The starting design was an 86-residue minibinder set against a thioredoxin family protein from Cryobacterium. The structures and binding effects described here were all computed, and none was measured.

Target: MDITLQYFDGCPNWKIAAERLALIAAACPGIVVTRRLVENLEDAETIGFRGSPSMLVDGTDLFPDPSASVGLACRIYKTPTGLAGAPTLEQLRDAITTA

Starting design: GLEVRIYRGKKLEFEGGTPLMWINEDVELNAQLVEEDGRLILKFDVPRFDKKTKEAILEMAYSIARQLKISRPKVRVFLDDELIEQ

Folding the sequences together gives this model.
């Protein structure tokens, strides 16, 4: 399973997602995480970037949200404890297991 | 609903919230998304509140509202705690 972490450098929330994905990959040898830096607005529009961080499995968003705008911005996730800049570790585990 | 609170040149403590950045061709915006007492608040501290900055803030706020399924009439905009727009 190949997971792509799409991120934009100005938004700090990707670091939390990257750390959580690293924990999951360390526990599951079949998971490979690759980072994809989104450098500018043109890059974001070309790839359909829906904000930092985004996580894709084989080009499919782990947390599909067609209402999220394509652009160079931070992404918002709903979690059990409220809104956040990244999914919880449990949300990531559940999404990856179901993927 | 979403409250958009804009402060001009005041030092704000952006603590306890989710930091959000938004970049377009004209501006780079930094905000905090905070939940207080069941209210969603998007806070900005900008050096100037000119037309381009206002347009970018509204663009960001409505994009966030759409992601959160909040309709436009439930988005309220305050400048230095005074309601200026819906």
């Amino acid at each position: 399973m190949d997971i792509t972490l799409q991120y934009f450098d100005g938004c700090p929330n990707w670091k939390i997602a990257a750390e959580r994905l690293a924990l999951i990959a360390a526990a599951c040898p079949g998971i490979v995480v690759t980072r994809r830096l989104v450098e500018n607005l043109e890059d974001a529009e070309t790839i359909g970037f829906r904000g930092s961080p985004s996580m894709l499995v084989d080009g499919t968003d782990l947390f599909p949200d067609p209402s999220a705008s394509v652009g160079l911005a931070c992404r918002i996730y709903k979690t059990p404890t409220g809104l956040a800049g990244a999914p919880t570790l449990e949300q990531l585990r559940d999404a990856i297991t179901t993927a | 609903g979403l409250e958009v609170r804009i402060y001009r040149g005041k030092k704000l403590e952006f603590e306890g919230g989710t930091p959000l950045m938004w970049i377009n061709e004209d501006v780079e915006l930094n905000a905090q998304l905070v939940e207080e007492d069941g209210r969603l608040i998007l806070k900005f501290d900008v050096p100037r509140f000119d037309k381009k900055t206002k347009e970018a803030i509204l663009e960001m706020a409505y994009s966030i509202a759409r992601q959160l399924k909040i309709s436009r009439p439930k988005v309220r905009v305050f400048l230095d705690d005074e309601l200026i727009e819906q």

The binder's second strand lay along the target's loops, with M21 and I23 making backbone hydrogen bonds to target C74 and L72. Binder L20 and I64 touched target I76, while L33, L40 and L68 gathered around target L83. From the binder's helix, S63 and R66 hydrogen-bonded to target S69. Each candidate carried one or more swaps in the binder and was compared with the running best.

The first candidate was I23R, at a strand position touching target F8 and L72. The swap likely favored complex formation and was kept. Arginine preserved both contacts and the backbone bond, and added a salt bridge to target D9. Its long stem could presumably replace isoleucine while its charged tip reached the acid.

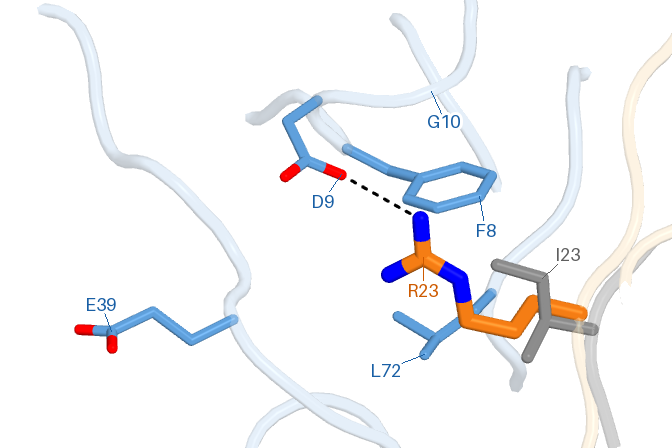
I23R near target F8, D9 and L72, with the old side chain gray, the new one orange and target residues blue. Each close-up shows one of several predicted models, with close polar atoms joined by dashes; the text counts only contacts that most of the models share.

Next came L12E/M21H/W22H. L12 had no lasting target contact, M21 lay against target F8 and G10, and W22 against target A73. Predicted binding suffered. H21 kept methionine's contacts, but H22 only grazed target L72 and A73. Losing tryptophan's broad surface may have mattered, though so might the new charge at position 12.

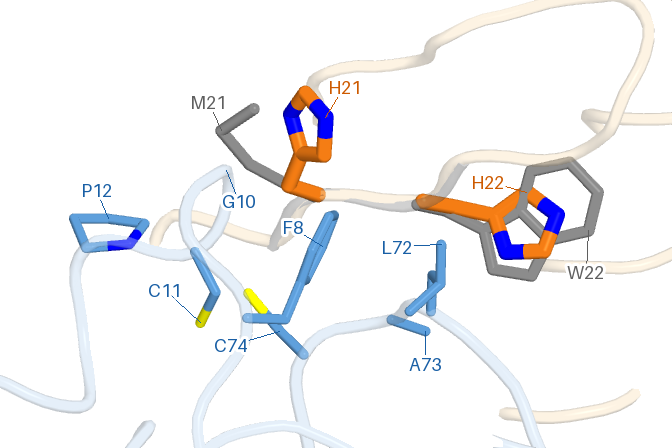
M21H and W22H beside target F8, G10, L72 and A73.

M21H was then tried alone, again replacing the methionine beside target F8 and G10. This binder was likely on par with the running best, which stayed in place. Histidine added a contact with target C11 and a hydrogen bond to the target G10 backbone, without evident gain. The previous loss therefore seemed to involve L12E or W22H.

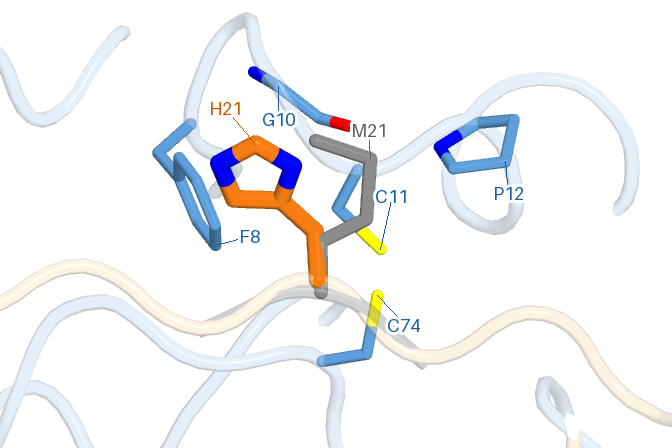
M21H among target F8, G10, C11 and C74.

P19Q/M21Y/E35M/L40N changed M21 along with P19, which rested on target P12, E35, which brushed target G82 and L83, and L40, which touched target L83. The set likely disfavored complex formation strongly, and no reliable bound arrangement emerged. Removing proline's rigidity, enlarging residue 21 and putting a polar amide beside a target leucine were all plausible causes.

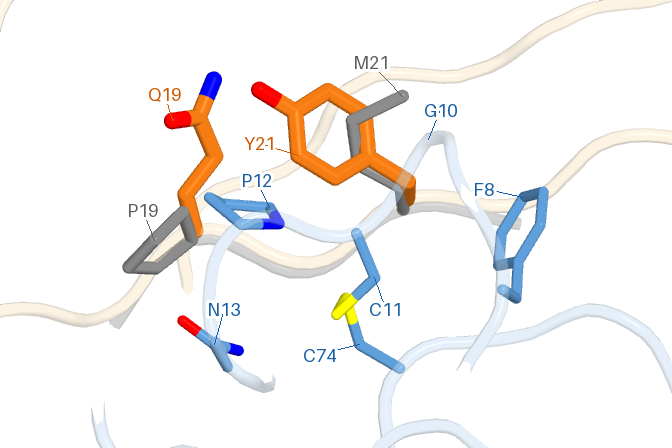
M21Y and P19Q laid onto the earlier design's pose, near target F8, G10, P12 and N13.

In T18V/P19G/M21H, the histidine swap joined changes to T18, which touched target A84, and to the proline against target P12. Modelled binding declined. V18 touched target L83 and A84, but G19 lost target P12, keeping only its backbone bond to target N13. Despite some new contacts elsewhere, R23 lost its salt bridge, and L33 and L40 left target L83. A flexible glycine may have unsettled the strand.

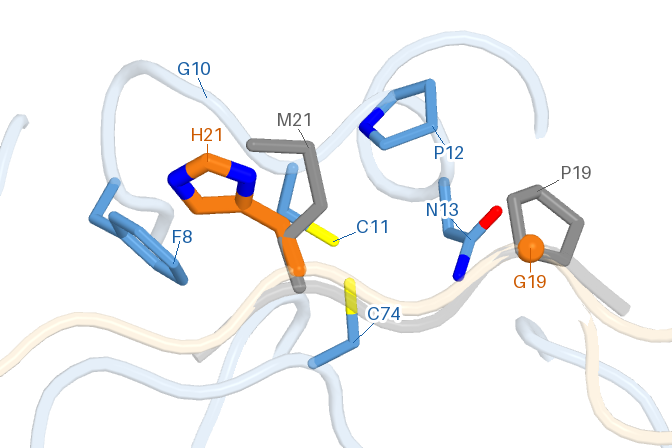
M21H and P19G beside target F8, G10, P12 and N13.

T18G removed just the side chain that met target A84. The binder was likely far looser than the running best and could not be placed with confidence. Threonine branches near the backbone and suits a strand, so glycine probably cost both a contact and local stiffness.

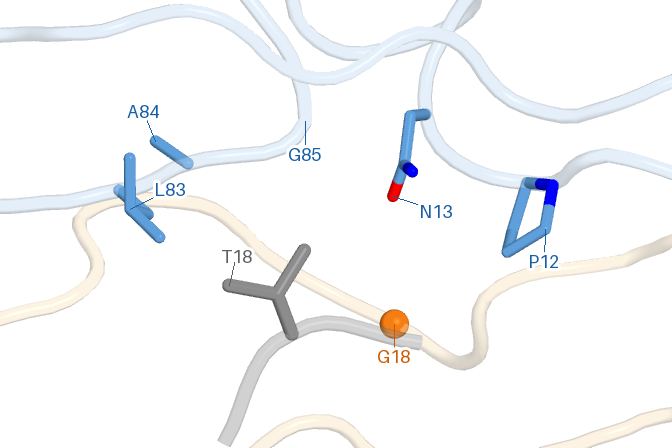
T18G laid onto the earlier design's pose, near target N13, L83 and A84.

M21H/W22H/L40I/S63N combined the two histidine swaps, facing target F8, G10 and A73, with changes to L40, against target L83, and S63, bonded to target S69. Together they likely favored complex formation strongly, and all four were carried forward. The histidines sat as in their earlier pairing, and I40 still touched target L83. N63 kept the bond to target S69, added one to its backbone and nestled against it. Binder R66 and Q67 gained hydrogen bonds to target S67 and I76, and L33 reached target I76. Asparagine may have seated the helix better, although no candidate isolated it.

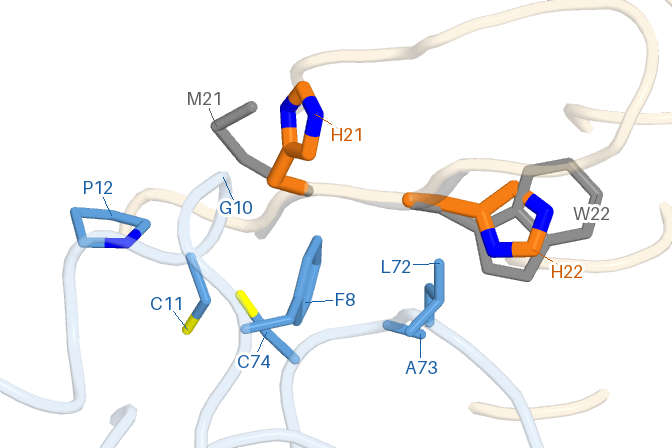
M21H and W22H with target F8, G10, A73 and C74.

I6V/H21F/K69G/E85K altered H21, beside target F8 and G10, and K69, which skimmed target D65 and S67, plus two residues without lasting target contacts. Predicted binding suffered badly. F21 retained histidine's contacts, G69 made none that persisted, and I64 lost target I76. A bulky nonpolar ring at 21 or a floppier loop after the helix might have been responsible, but the modest contact changes did not explain so large a drop.

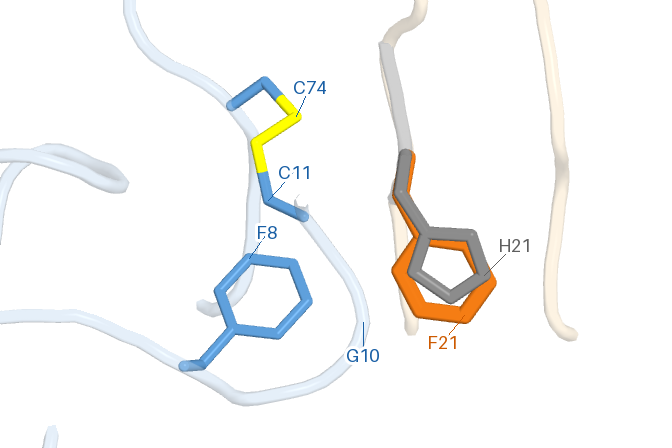
H21F beside target F8, G10, C11 and C74.

K10F/T18V/P19G/K69G replaced the residues at target A84 and P12, the lysine near target D65 and S67, and K10, which made no regular contact. The result was likely a much looser binder than the running best. V18 still met target A84, but G19 again lost target P12, and both E35 and I40 lost target L83. The repetition suggested that proline helped position the binder's sheet, though P19G was never tried alone.

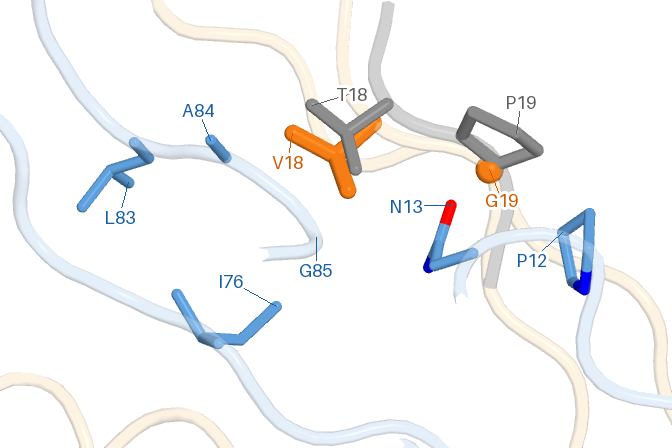
T18V and P19G near target P12, N13, L83 and A84.

P19M/L20I/R23M/N63H changed four interface residues, which touched, in order, target P12, C74 and I76, F8 and L72, and S69. The combination likely weighed heavily against complex formation, leaving no dependable model of the complex. Methionine could supply neither proline's constraint nor arginine's charge, and histidine may have fitted target S69 poorly, but these effects could not be separated.

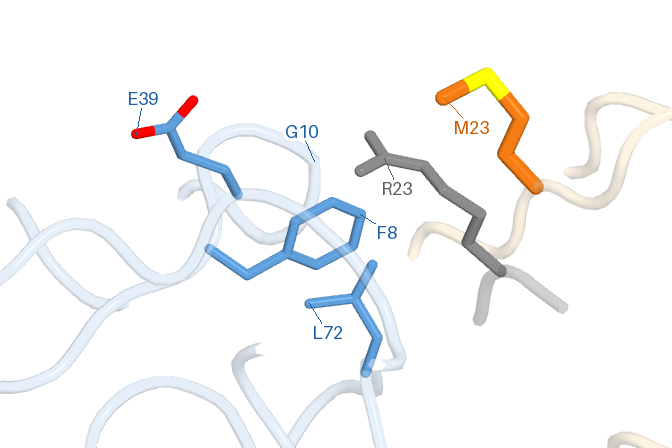
R23M near target F8, G10, E39 and L72.

I64T put a smaller, more polar residue in place of the helix isoleucine touching target I76. Computed binding was essentially unaffected, and the swap was not kept. Threonine maintained the contact, and T18 gained a hydrogen bond to the target L83 backbone. A compact branched side chain was apparently enough here.

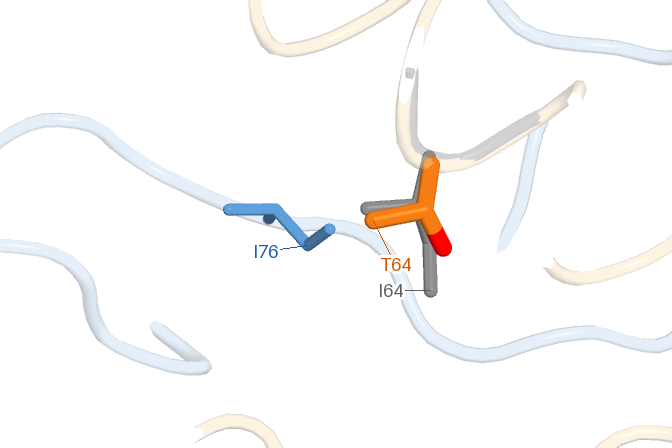
I64T beside target I76.

E25K/I64R/Q67T revisited that position and also changed E25, which grazed target L41, and Q67, which touched target A68 and bonded to the target I76 backbone. This binder was likely far looser than the running best, and its placement was uncertain. Arginine may have been too long and charged for the spot beside target I76, and threonine too short to reproduce glutamine's bond.

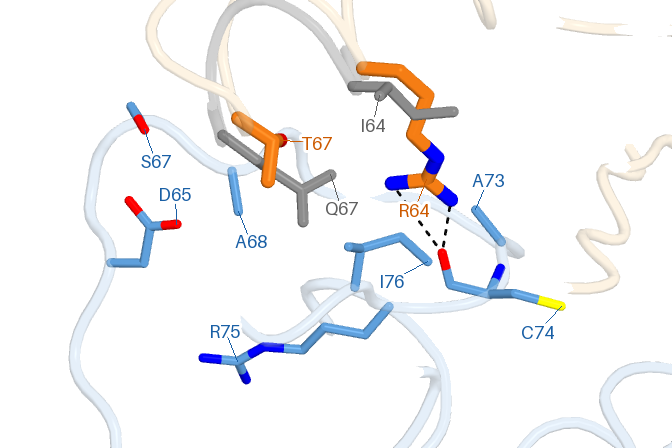
Q67T and I64R near target A68, R75 and I76.

T18V/P47E/S71K changed the threonine at target A84 and two loop residues with no persistent target contacts. It likely left complex formation about unchanged and was set aside. V18 kept target A84, although E35 lost its hold on target L83. Valine shares threonine's branched shape, which suggested that shape mattered more than the hydroxyl, and made T18V a less likely cause of the earlier losses.

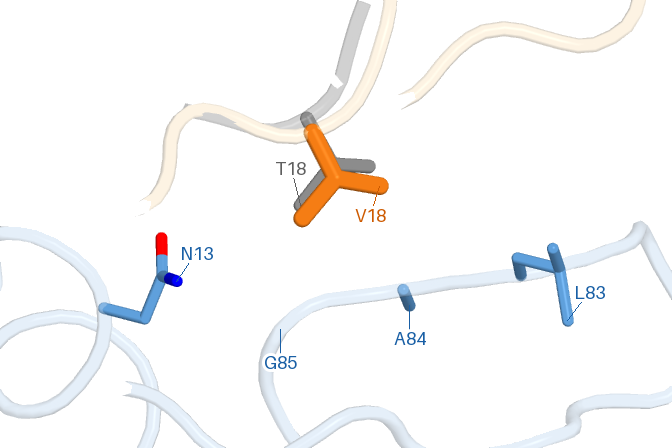
T18V near target N13, L83, A84 and G85.

H21Q/N30D/P73E replaced the histidine against target F8 and G10, along with two residues that did not consistently meet the target. Predicted binding improved, and this became the running best. Q21 kept the existing contacts and added a hydrogen bond to the target G10 backbone, while D30 and E73 made no lasting contact. A slim, flexible amide may have suited this loop, but histidine had once made such a bond without benefit, so the other swaps could have contributed.

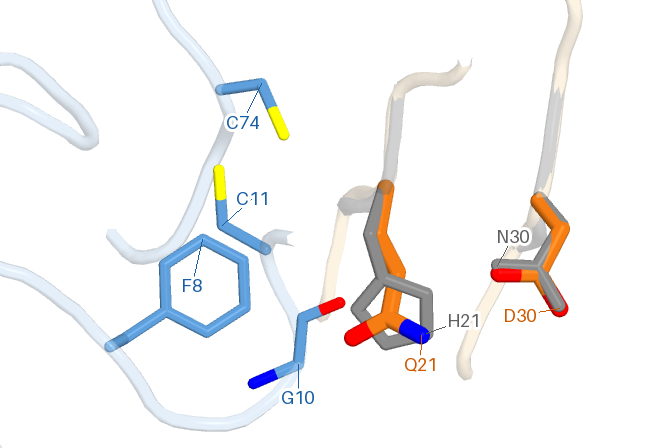
H21Q and N30D, with target F8, G10, C11 and C74.

L33I/E35W/Q67R/L68I reworked residues around target I76 and L83. L33 touched both, E35 and L68 touched target L83, and Q67 met target A68 and the I76 backbone. The binder was likely much looser than the running best, with no trustworthy bound position. Tryptophan could not accept a hydrogen bond as glutamate could, and the isoleucines and arginine may have distorted a closely fitted patch.

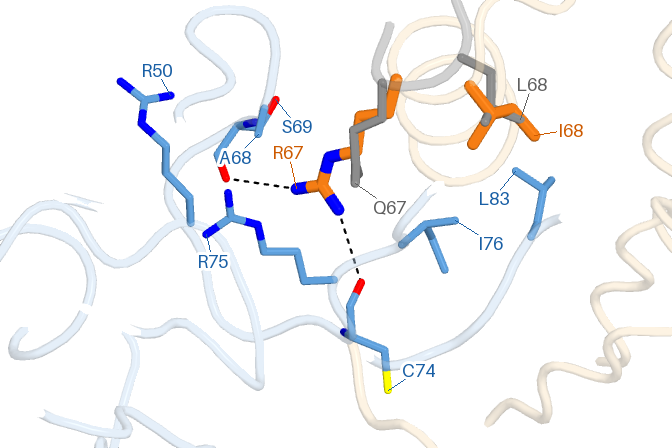
Q67R and L68I near target A68, R75, I76 and L83.

Q21Y/R23I/L68R changed the glutamine bonded to target G10, the arginine paired with target D9 and the leucine against target L83. These swaps likely disfavored complex formation sharply, and no convincing arrangement was found. Isoleucine at 23 had been compatible with the starting pose, so the lost salt bridge seemed an incomplete explanation. Tyrosine's bulk or a charge beside target L83 probably added to the damage.

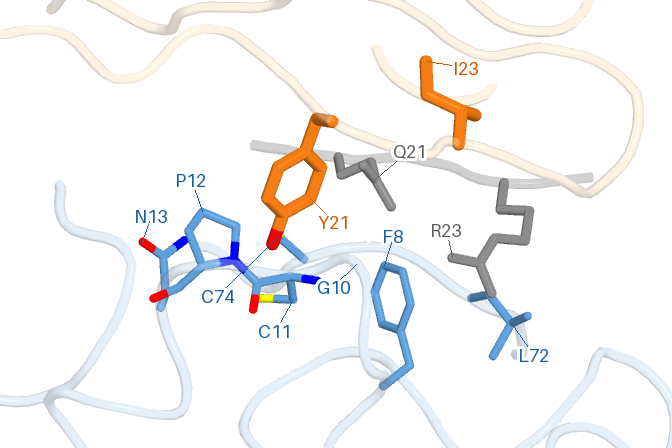
Q21Y and R23I laid onto the earlier design's pose, near target F8, G10, L72 and C74.

Q21F/R23K/E82K altered the two strand residues flanking target F8 and bonded to the target C74 and L72 backbone, plus E82, which lacked a stable contact. Modelled binding suffered greatly. Both backbone pairings disappeared, as did the bond to target G10 and the salt bridge to target D9, and K23 only skimmed target F8 and L72. N63 and R66 also lost contacts, and a new salt bridge from K69 to target D65 did not compensate. The strand had apparently slipped, perhaps because phenylalanine crowded it or lysine could not reproduce arginine's fit.

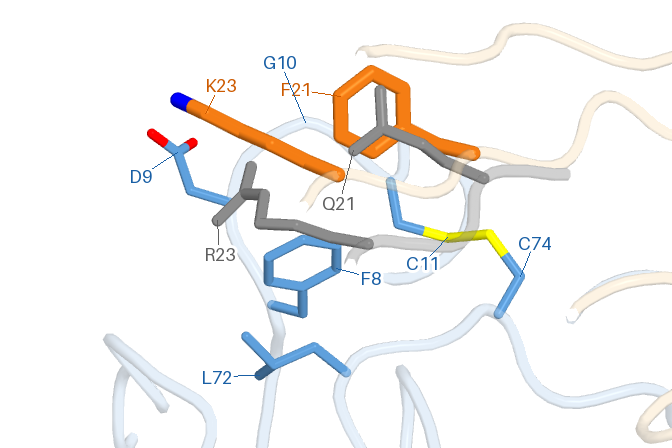
Q21F and R23K near target F8, D9, L72 and C74.

H22R replaced a histidine that only brushed target L72 and A73. This binder was likely far looser than the running best. Arginine made firmer contact with target A73, but N63 lost its backbone bond and close fit to target S69, and R66 lost a bond to target S67. Since both histidine and tryptophan had been accommodated, arginine's charge or flexible reach may have disturbed the helix.

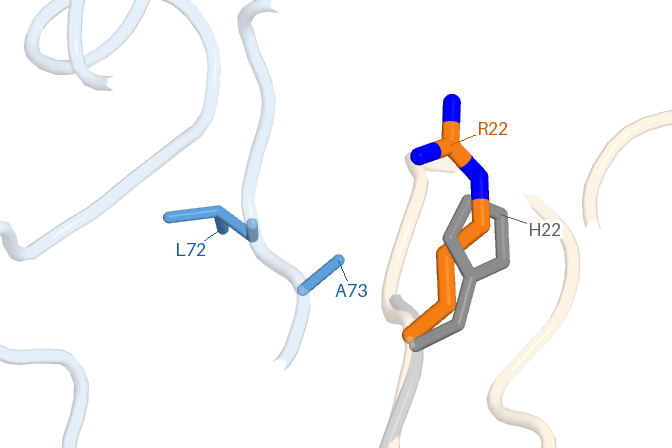
H22R beside target L72 and A73.

The overall best was thus the H21Q/N30D/P73E candidate, which differed from the start by M21Q/W22H/I23R/N30D/L40I/S63N/P73E. It was predicted to bind far better than the starting design, through a confidently modelled interface.

Final design: GLEVRIYRGKKLEFEGGTPLQHRNEDVELDAQLVEEDGRIILKFDVPRFDKKTKEAILEMAYNIARQLKISREKVRVFLDDELIEQ

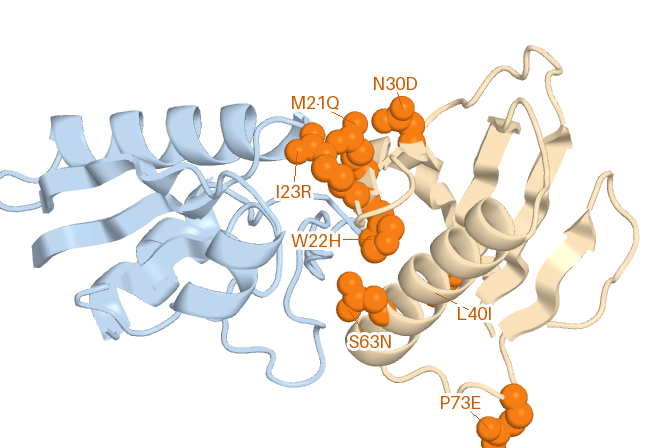
The final complex, with the target pale blue, the binder pale orange and side chains that differ from the start as orange spheres.

For this target, the predictions favored a firm binder strand paired with the backbone of target L72 and C74. That strand did best with a branched threonine or valine at 18, proline at 19 against target P12, leucine at 20 against target C74 and I76, and arginine at 23 reaching target D9. Position 21 took methionine, histidine or glutamine, with glutamine in the best design, and position 22 took histidine or tryptophan.

Beyond the strand, the predictions favored aliphatic side chains at binder 33, 40 and 68 around target L83, with E35 bonding to its backbone, and isoleucine or threonine at 64 against target I76. The helix was best served by hydrogen-bonding N63, R66 and Q67 along target S67 to S69 and the I76 backbone.

The clearest swaps to avoid were glycine at 18 and arginine at 22, each predicted to be very costly on its own. Replacing P19, placing phenylalanine or tyrosine at 21, and introducing arginine at 64 or 68 also accompanied predicted losses, though only in combination with other swaps.